Researcher: The surface this nanobody covers is mostly helical, with one strand alongside, and belongs to a RelE/StbE-family mRNA interferase toxin from a type II toxin-antitoxin system in Rudanella.

The target sequence is: MQYTIAWTENARDEIRAILDYMLDHWEDGVTNRLADEIQKVADQLSAFPYLGIQHERYSSLRLIRVKPYYRLLYTVVEEKKEVLILNVLDTRQQ

The starting nanobody is: QVQLQESGGGLVQAGGSLRLSCAASGSISSYNAVGWYRQAPGKQREFVAISIIFYKKYAGSVKGRFTISRDNAKNTVYLQMNSLEPEDTAVYYCNVYKDGVNYWGQGTQVTVSA

Here is the predicted structure of the unmutated complex.
């Protein structure tokens, strides 16, 4: 059973800001690799929605790493068979 | 594993419009980086547009005139080119980045006459 992957408006804005910064400061290859890593994680979550580690405070939220130093904060909406991405977090700021 | 075929090129007068299409033989997801590049005779291939997830970027020379888009159900990437100028004359190449590999099409010729 595959789950669909959805992104909140906030998470979309966060990923846009990250990509915009990377393209201004780095080679195009860096942004392509990040997109590839996000694809890999999205595929994993589509097949295994509970793969991420439960959040310490909020048991309905989960975290999964995206190389090189990001995490996706997400929740699973079982009624819709949907993984909802809430935030893109920079692990260097934790 | 991805084969790309561009179409929609041709001869057009300055100020005209064209829409390029790039059909992919394999699945392209919204997460795969897709883009357009161009090469004029005797020049190096140059960046035109890229679409990565929810983000798009354009070369300064085409910003405001060209729009990249995609229809994932049709495995097709598009480039809408408006207000064409003779300087836009080139072979246009579609690019898809998937699983660590850049895939390229064979190109389609766009010629803009004065």
């Amino acid at each position: 059973m595959q789950y669909t992957i959805a992104w909140t408006e906030n998470a979309r804005d966060e990923i846009r800001a990250i990509l915009d910064y990377m393209l201004d400061h780095w080679e195009d290859g860096v942004t392509n690799r990040l997109a590839d890593e996000i694809q890999k994680v999205a595929d994993q979550l589509s097949a295994f929605p509970y793969l991420g580690i439960q959040h310490e405070r909020y048991s309905s939220l989960r975290l999964i790493r995206v190389k090189p130093y990001y995490r996706l904060l997400y929740t699973v909406v079982e009624e819709k068979k949907e993984v909802l991405i809430l935030n893109v977090l920079d692990t260097r700021q934790q | 594993q991805v084969q790309l075929q561009e179409s929609g090129g041709g001869l057009v007068q300055a100020g005209g419009s064209l829409r390029l299409s790039c059909a992919a033989s394999g699945s392209i997801s919204s997460y795969n980086a897709v883009g357009w590049y161009r090469q004029a005779p005797g020049k190096q291939r140059e960046f035109v547009a890229i679409s990565i997830i929810f983000y798009k970027k354009y070369a300064g020379s085409v910003k405001g005139r060209f729009t990249i888009s995609r229809d994932n159900a049709k495995n097709t990437v598009y480039l809408q080119m408006n207000s064409l100028e003779p300087e836009d004359t080139a072979v246009y190449y579609c690019n898809v980045y998937k699983d660590g590999v850049n895939y390229w099409g064979q190109g389609t010729q766009v010629t803009v006459s004065a």

Modeller: Every structure and outcome here is a computational prediction, with nothing measured. Numbering runs sequentially along each chain, without an antibody scheme. The binder's CDR2 lies against the target's Ile15, Leu19, Leu23 and Ile38, while CDR1 reaches Gln39 and CDR3 touches Asn32.

Researcher: The binder's Tyr31 hydrogen-bonds to the target's Trp7 and rests against Ile38, Gln39 and Ala42. What does Y31H do?

Modeller: The candidate ranks lower than the start. Histidine keeps only the Gln39 contact, probably because its smaller, more polar ring covers less of the patch. New polar contacts elsewhere, to the target's Asp20 and Asp28, do not compensate.

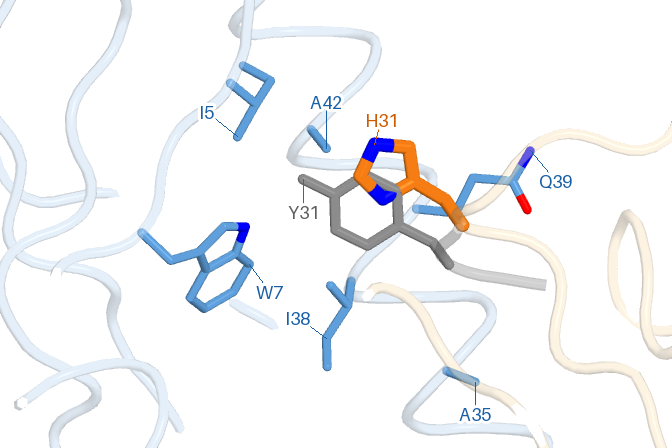
Y31H near Trp7, Ile38 and Gln39, with the old side chain gray, the new one orange and target residues blue. Here and below, any dashes link polar atoms that lie close in one sampled model; the text counts only contacts that most of the models share.

Researcher: And Y31Q, replacing that same tyrosine?

Modeller: Predicted binding is greatly reduced, and the complex cannot be placed reliably. A flexible amide may be a poor substitute for a broad ring against Ile38 and Ala42.

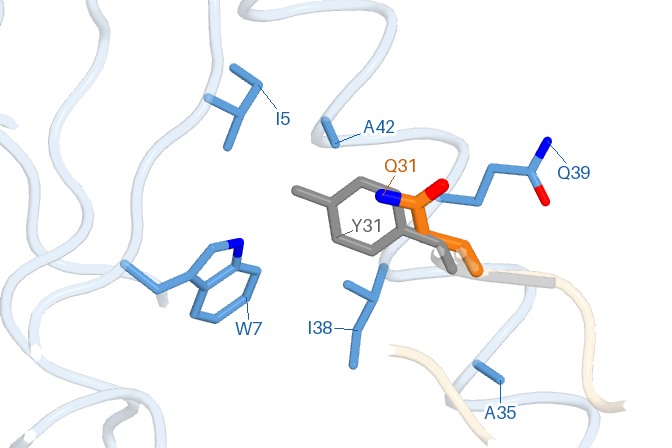
Y31Q with the target's Trp7, Ile38, Gln39 and Ala42.

Researcher: In CDR2, Ile53 sits against the target's Ala35 and Ile38. How does I53M fare?

Modeller: It ranks far higher and becomes the running best. Methionine keeps Ile38 and reaches the target's Trp7 and Ile15. Its longer, unbranched side chain likely fits further into this hydrophobic cluster.

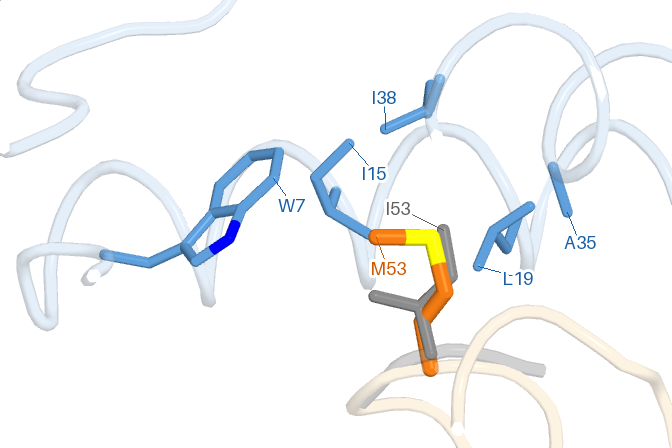
I53M among the target's Trp7, Ile15, Leu19, Ala35 and Ile38.

Researcher: What about Y31W, A33S, F54I and Y55R together? Tyr31 contacts the target's Ile38 and Gln39, and Ala33 grazes its Asn32. Phe54 lies against Trp7, Arg12, Ile15 and Arg16, with a backbone hydrogen bond to Arg16. Tyr55 covers Arg16, Leu19, Asp20 and Leu23, hydrogen-bonding to Asp20.

Modeller: This candidate ranks far lower, with no dependable binding geometry. Removing two CDR2 rings and putting a positive charge near the target's Arg16 could both hurt, but no single swap can be blamed.

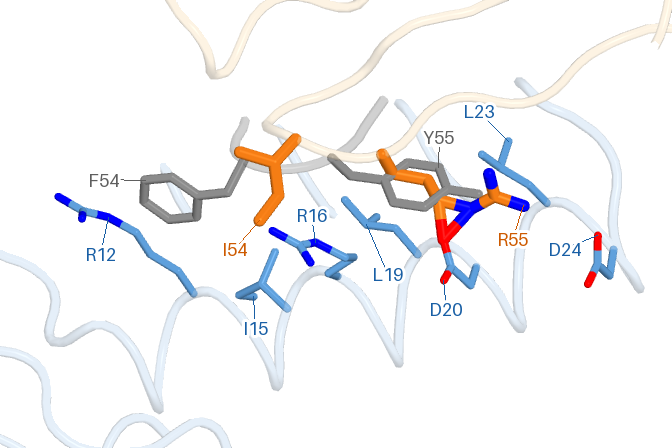
Y55R and F54I with the target's Arg12, Ile15, Arg16, Leu19 and Asp20.

Researcher: Suppose A33S comes alone, where alanine only brushes the target's Asn32.

Modeller: Predicted binding is essentially unchanged, so alanine stays. Serine is just as loosely in touch with that asparagine, and its hydroxyl seems to add little, although the binder's Ile52 picks up the target's Thr31.

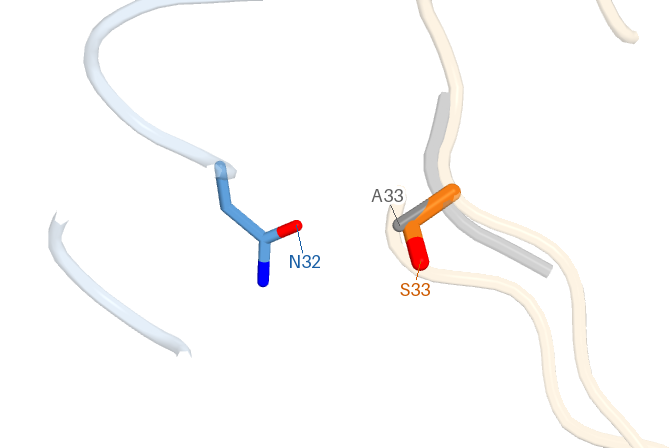
A33S beside the target's Asn32.

Researcher: Y55L replaces the tyrosine that spans the target's Arg16, Leu19, Asp20 and Leu23 and hydrogen-bonds to Asp20. What happens?

Modeller: Predicted binding is improved, and Leu55 joins Met53 in the running best. Leucine touches only Leu19 and Asp20, and Phe54 loses its backbone hydrogen bond. However, the binder's Ile50, Ile52 and Met53 gain contacts with the target's Leu23, Thr31 and Leu19, respectively. The smaller side chain may let the whole loop settle closer.

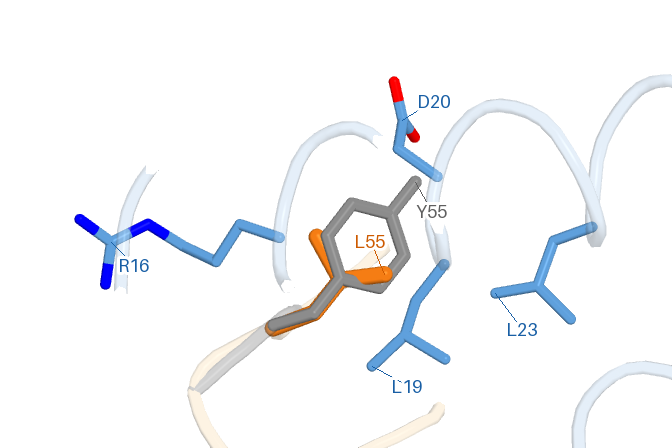
Y55L with the target's Arg16, Leu19, Asp20 and Leu23.

Researcher: Tyr31 now leans on the target's Ile38, Gln39 and Ala42. How does Y31L compare?

Modeller: It ranks below the running best. Leucine makes no lasting contact, and the binder's Ser29 loses its hydrogen bond to Gln39. The binder's Asn32 moves onto the target's Ala35, Asp36 and Gln39, apparently without making up the loss. Hydrophobicity alone seems insufficient to replace the tyrosine.

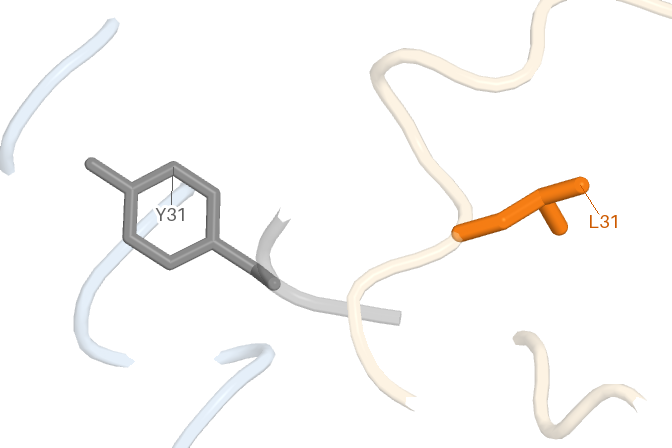
Y31L, with the old binder laid onto the new pose and no target residue close enough to draw.

Researcher: Take Y31F, A33S, M53L and L55Y as a set. Tyr31 and Ala33 sit as before, Met53 contacts the target's Trp7, Ile15, Leu19, Ala35 and Ile38, and Leu55 touches Leu19 and Asp20.

Modeller: Predicted binding is sharply reduced. Phe31 keeps Ile38 and Gln39, Ser33 hydrogen-bonds to the target's Asn32, and Tyr55 recovers its earlier contacts. But Leu53 holds only Ile15, and the binder loses Ser29's bond to Gln39 and a salt bridge from Lys57 to Asp20. Thinner packing at 53 and undoing the favorable swap at 55 are plausible causes, though this candidate cannot separate them.

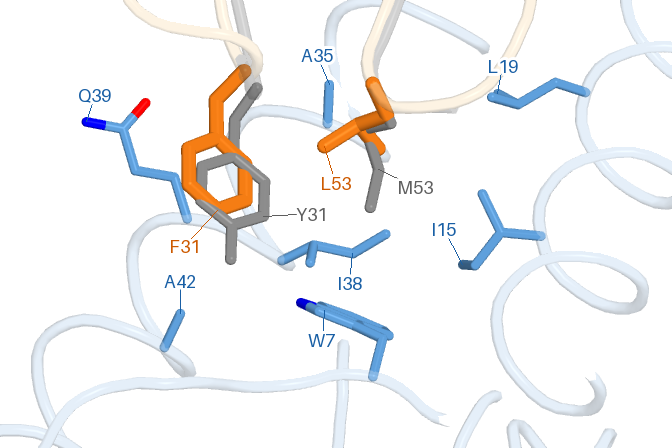
Y31F and M53L with the target's Trp7, Ile15, Leu19, Ile38 and Gln39.

Researcher: In CDR3, Asp99 has only a glancing contact with the target's Asp36. What comes of D99Y?

Modeller: The ranking hardly moves, and the swap is not kept. Tyrosine finds no stable partner. Removing one of two nearby negative charges might seem helpful, but this position is probably too peripheral to matter.

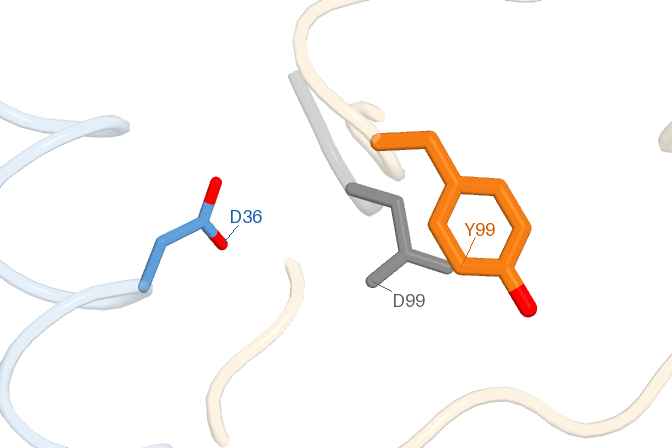
D99Y near the target's Asp36.

Researcher: Ile52 nestles against the target's Leu19, Thr31 and Ala35. What is the result of I52E?

Modeller: It ranks much lower, and no convincing complex emerges. Burying a carboxylate on this largely nonpolar patch would probably cost its hydration without supplying a countercharge.

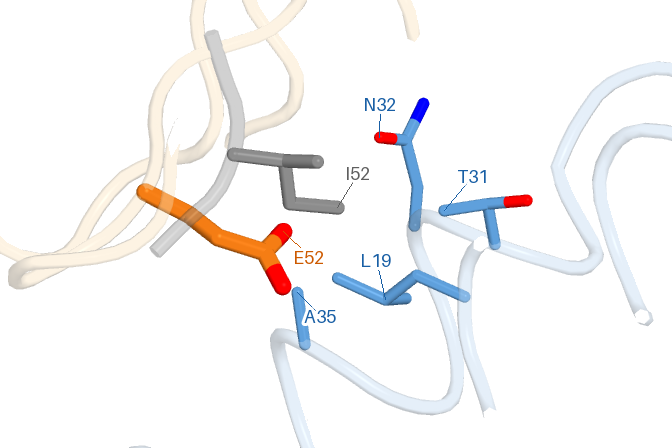
I52E with the target's Leu19, Thr31, Asn32 and Ala35.

Researcher: And I52Y, starting from those same isoleucine contacts?

Modeller: Predicted binding is about level, so isoleucine remains. Tyrosine keeps Leu19 and Ala35 and extends to the target's Met22 and Leu23. CDR1 gains contacts too, but Ser29 loses its hydrogen bond and Met53 lets go of Ile15 and Ile38. The gains and losses seem to cancel.

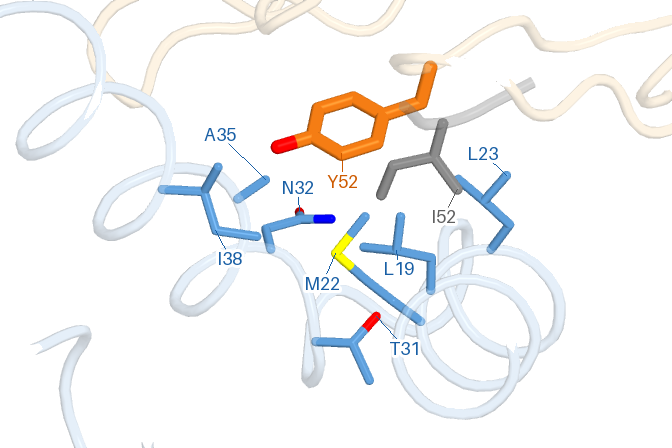
I52Y with the target's Leu19, Met22, Leu23 and Ala35.

Researcher: Leu55 rests on the target's Leu19 and Asp20. What does its isomer do, in L55I?

Modeller: That candidate ranks far lower. Isoleucine touches Arg16 and Leu19, while Phe54 stops packing against Arg16 and CDR3 gains contacts with the target's Asp36. Branching next to the backbone, which neither leucine nor tyrosine has, may disturb the loop. The contacts alone do not explain so large a drop.

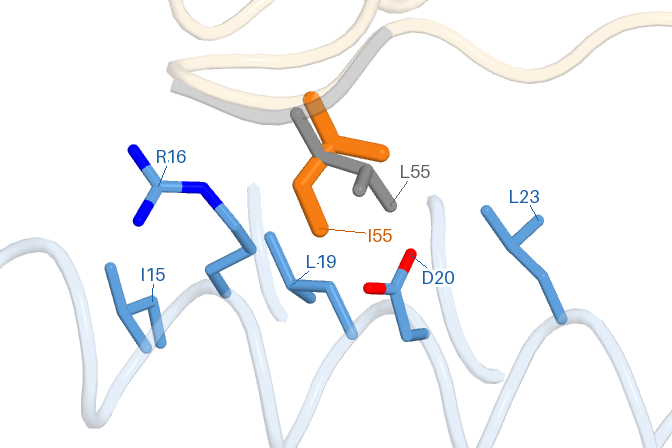
L55I with the target's Arg16, Leu19, Asp20 and Leu23.

Researcher: The binder's Lys57 forms salt bridges with the target's Asp20 and Asp24. What about K57N?

Modeller: Predicted binding is reduced. Asparagine only skims Asp20, Leu23 and Asp24, and Ile52 loses the target's Leu19. A short, neutral side chain presumably lacks both the reach and the charge for this acidic pair.

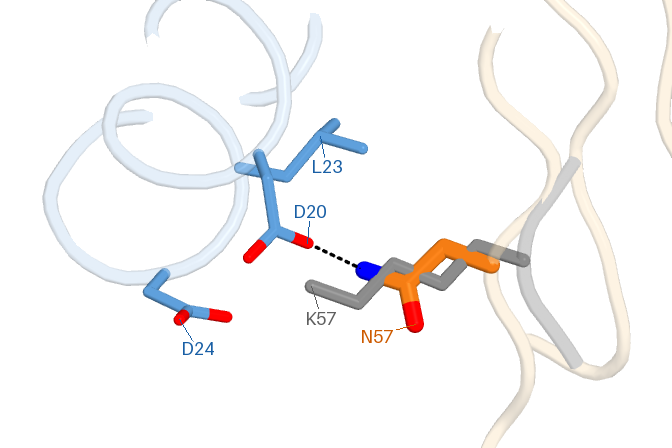
K57N facing the target's Asp20, Leu23 and Asp24.

Researcher: Consider A33L, F54I, L55R and Y97F. Ala33 grazes the target's Asn32, and Tyr97 lies against it. Phe54 contacts Trp7, Arg12, Ile15 and Arg16, and Leu55 contacts Leu19 and Asp20.

Modeller: The combination ranks far below the running best and has no trustworthy pose. It shares Ile54 and Arg55 with the earlier combination that also lost its pose. That casts suspicion on the pair, but neither swap appears alone.

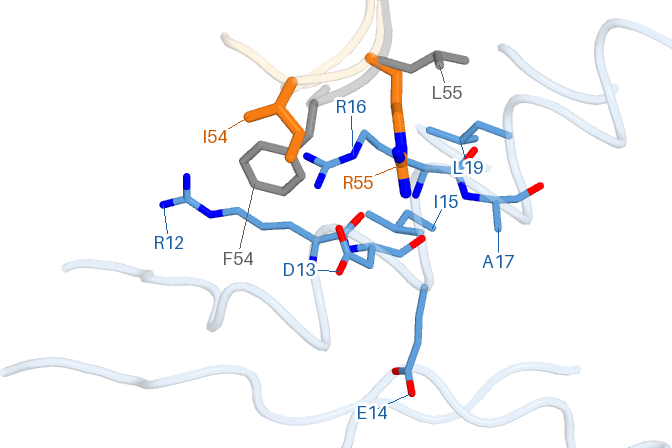
L55R and F54I, laid onto the earlier design's pose, with the target's Arg12, Ile15, Arg16 and Leu19.

Researcher: How does I52L fare, given isoleucine's contacts with the target's Leu19, Thr31 and Ala35?

Modeller: It ranks about the same and is not carried forward. Leucine retains Leu19 and Ala35, while the Thr31 contact and Ser29's hydrogen bond disappear. This position appears to accept several hydrophobic shapes.

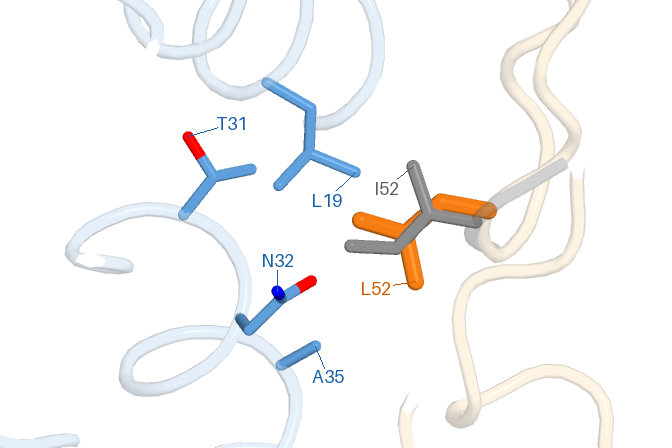
I52L with the target's Leu19, Thr31, Asn32 and Ala35.

Researcher: The binder's Ser29 hydrogen-bonds to the target's Gln39. What does S29T do?

Modeller: Predicted binding is effectively unchanged, and serine stays. Threonine makes the same hydrogen bond, so its extra methyl seems to offer nothing. Ile52 loses its Leu19 contact at no evident cost.

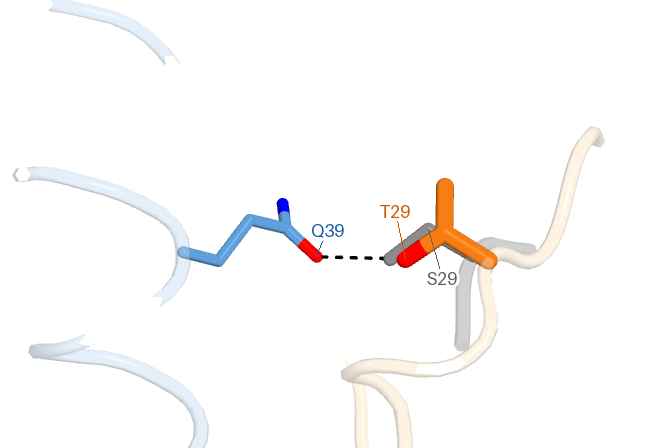
S29T beside the target's Gln39.

Researcher: What about Y31F, N32V, A33S and N102S? Tyr31 contacts the target's Ile38, Gln39 and Ala42. The binder's Asn32 brushes Gln39, Ala33 brushes the target's Asn32, and the binder's Asn102 has no regular contact.

Modeller: This candidate ranks higher, and all four swaps enter the running best. Val32 settles against the target's Asn32, Ala35 and Asp36, and Ser33 hydrogen-bonds to that same asparagine. Phe31 and Ser102 make no persistent contact, and Ser29's bond is lost. In CDR2, Ile52 gains the target's Asn32, Leu55 gains Arg16, and Phe54 recovers its backbone bond to Arg16. CDR1 seems to shift its grip from position 31 to 32 and 33, but no swap can take individual credit, and A33S alone is neutral.

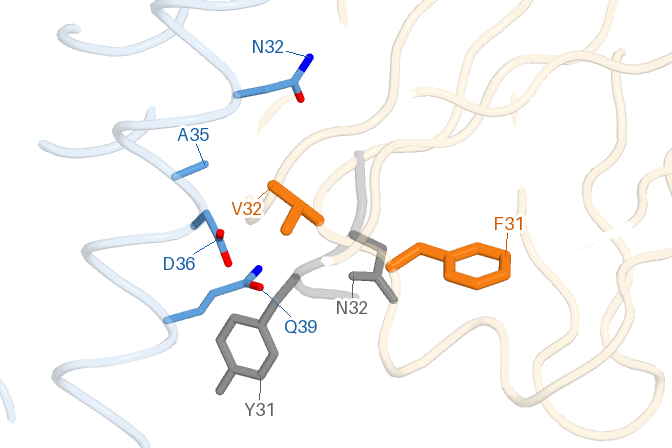
Y31F and N32V, with the old binder laid onto the new pose, near the target's Asn32, Ala35, Asp36 and Gln39.

Researcher: Which design is best overall?

Modeller: That one, carrying Y31F, N32V, A33S, I53M, Y55L and N102S. It ranks far higher than the start, and its interface is predicted with confidence.

Its sequence is: QVQLQESGGGLVQAGGSLRLSCAASGSISSFVSVGWYRQAPGKQREFVAISIMFLKKYAGSVKGRFTISRDNAKNTVYLQMNSLEPEDTAVYYCNVYKDGVSYWGQGTQVTVSA

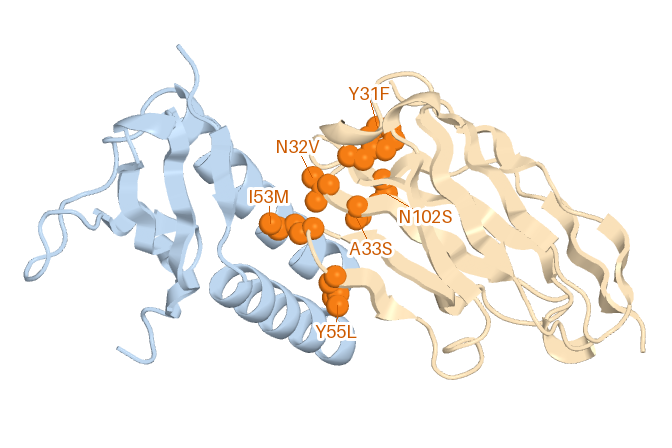
The whole final complex, with the target pale blue, the binder pale orange and side chains that differ from the start as orange spheres.

Researcher: What does this target want from a binder?

Modeller: The predictions favor a hydrophobic CDR2 bordered by polar contacts. At binder position 53 they favor methionine, long and flexible enough to reach the target's Trp7, Ile15, Leu19 and Ile38. Position 55 does best with leucine against Leu19, and 52 accepts isoleucine, leucine or tyrosine. Phe54 covers Trp7, Arg12, Ile15 and Arg16 and looks worth keeping, though it is never changed alone. Position 57 favors lysine's long, positive side chain opposite Asp20 and Asp24.

In CDR1, they favor either tyrosine at 31 against the target's Ile38 and Gln39 or, more strongly, the combination in which Val32 and Ser33 engage its Asn32. The swaps at 29 and 99 make little difference. The predictions argue against glutamate at 52, isoleucine at 55, asparagine at 57, and histidine, glutamine or leucine as lone replacements for Tyr31. More tentatively, they also disfavor pairing Ile54 with Arg55.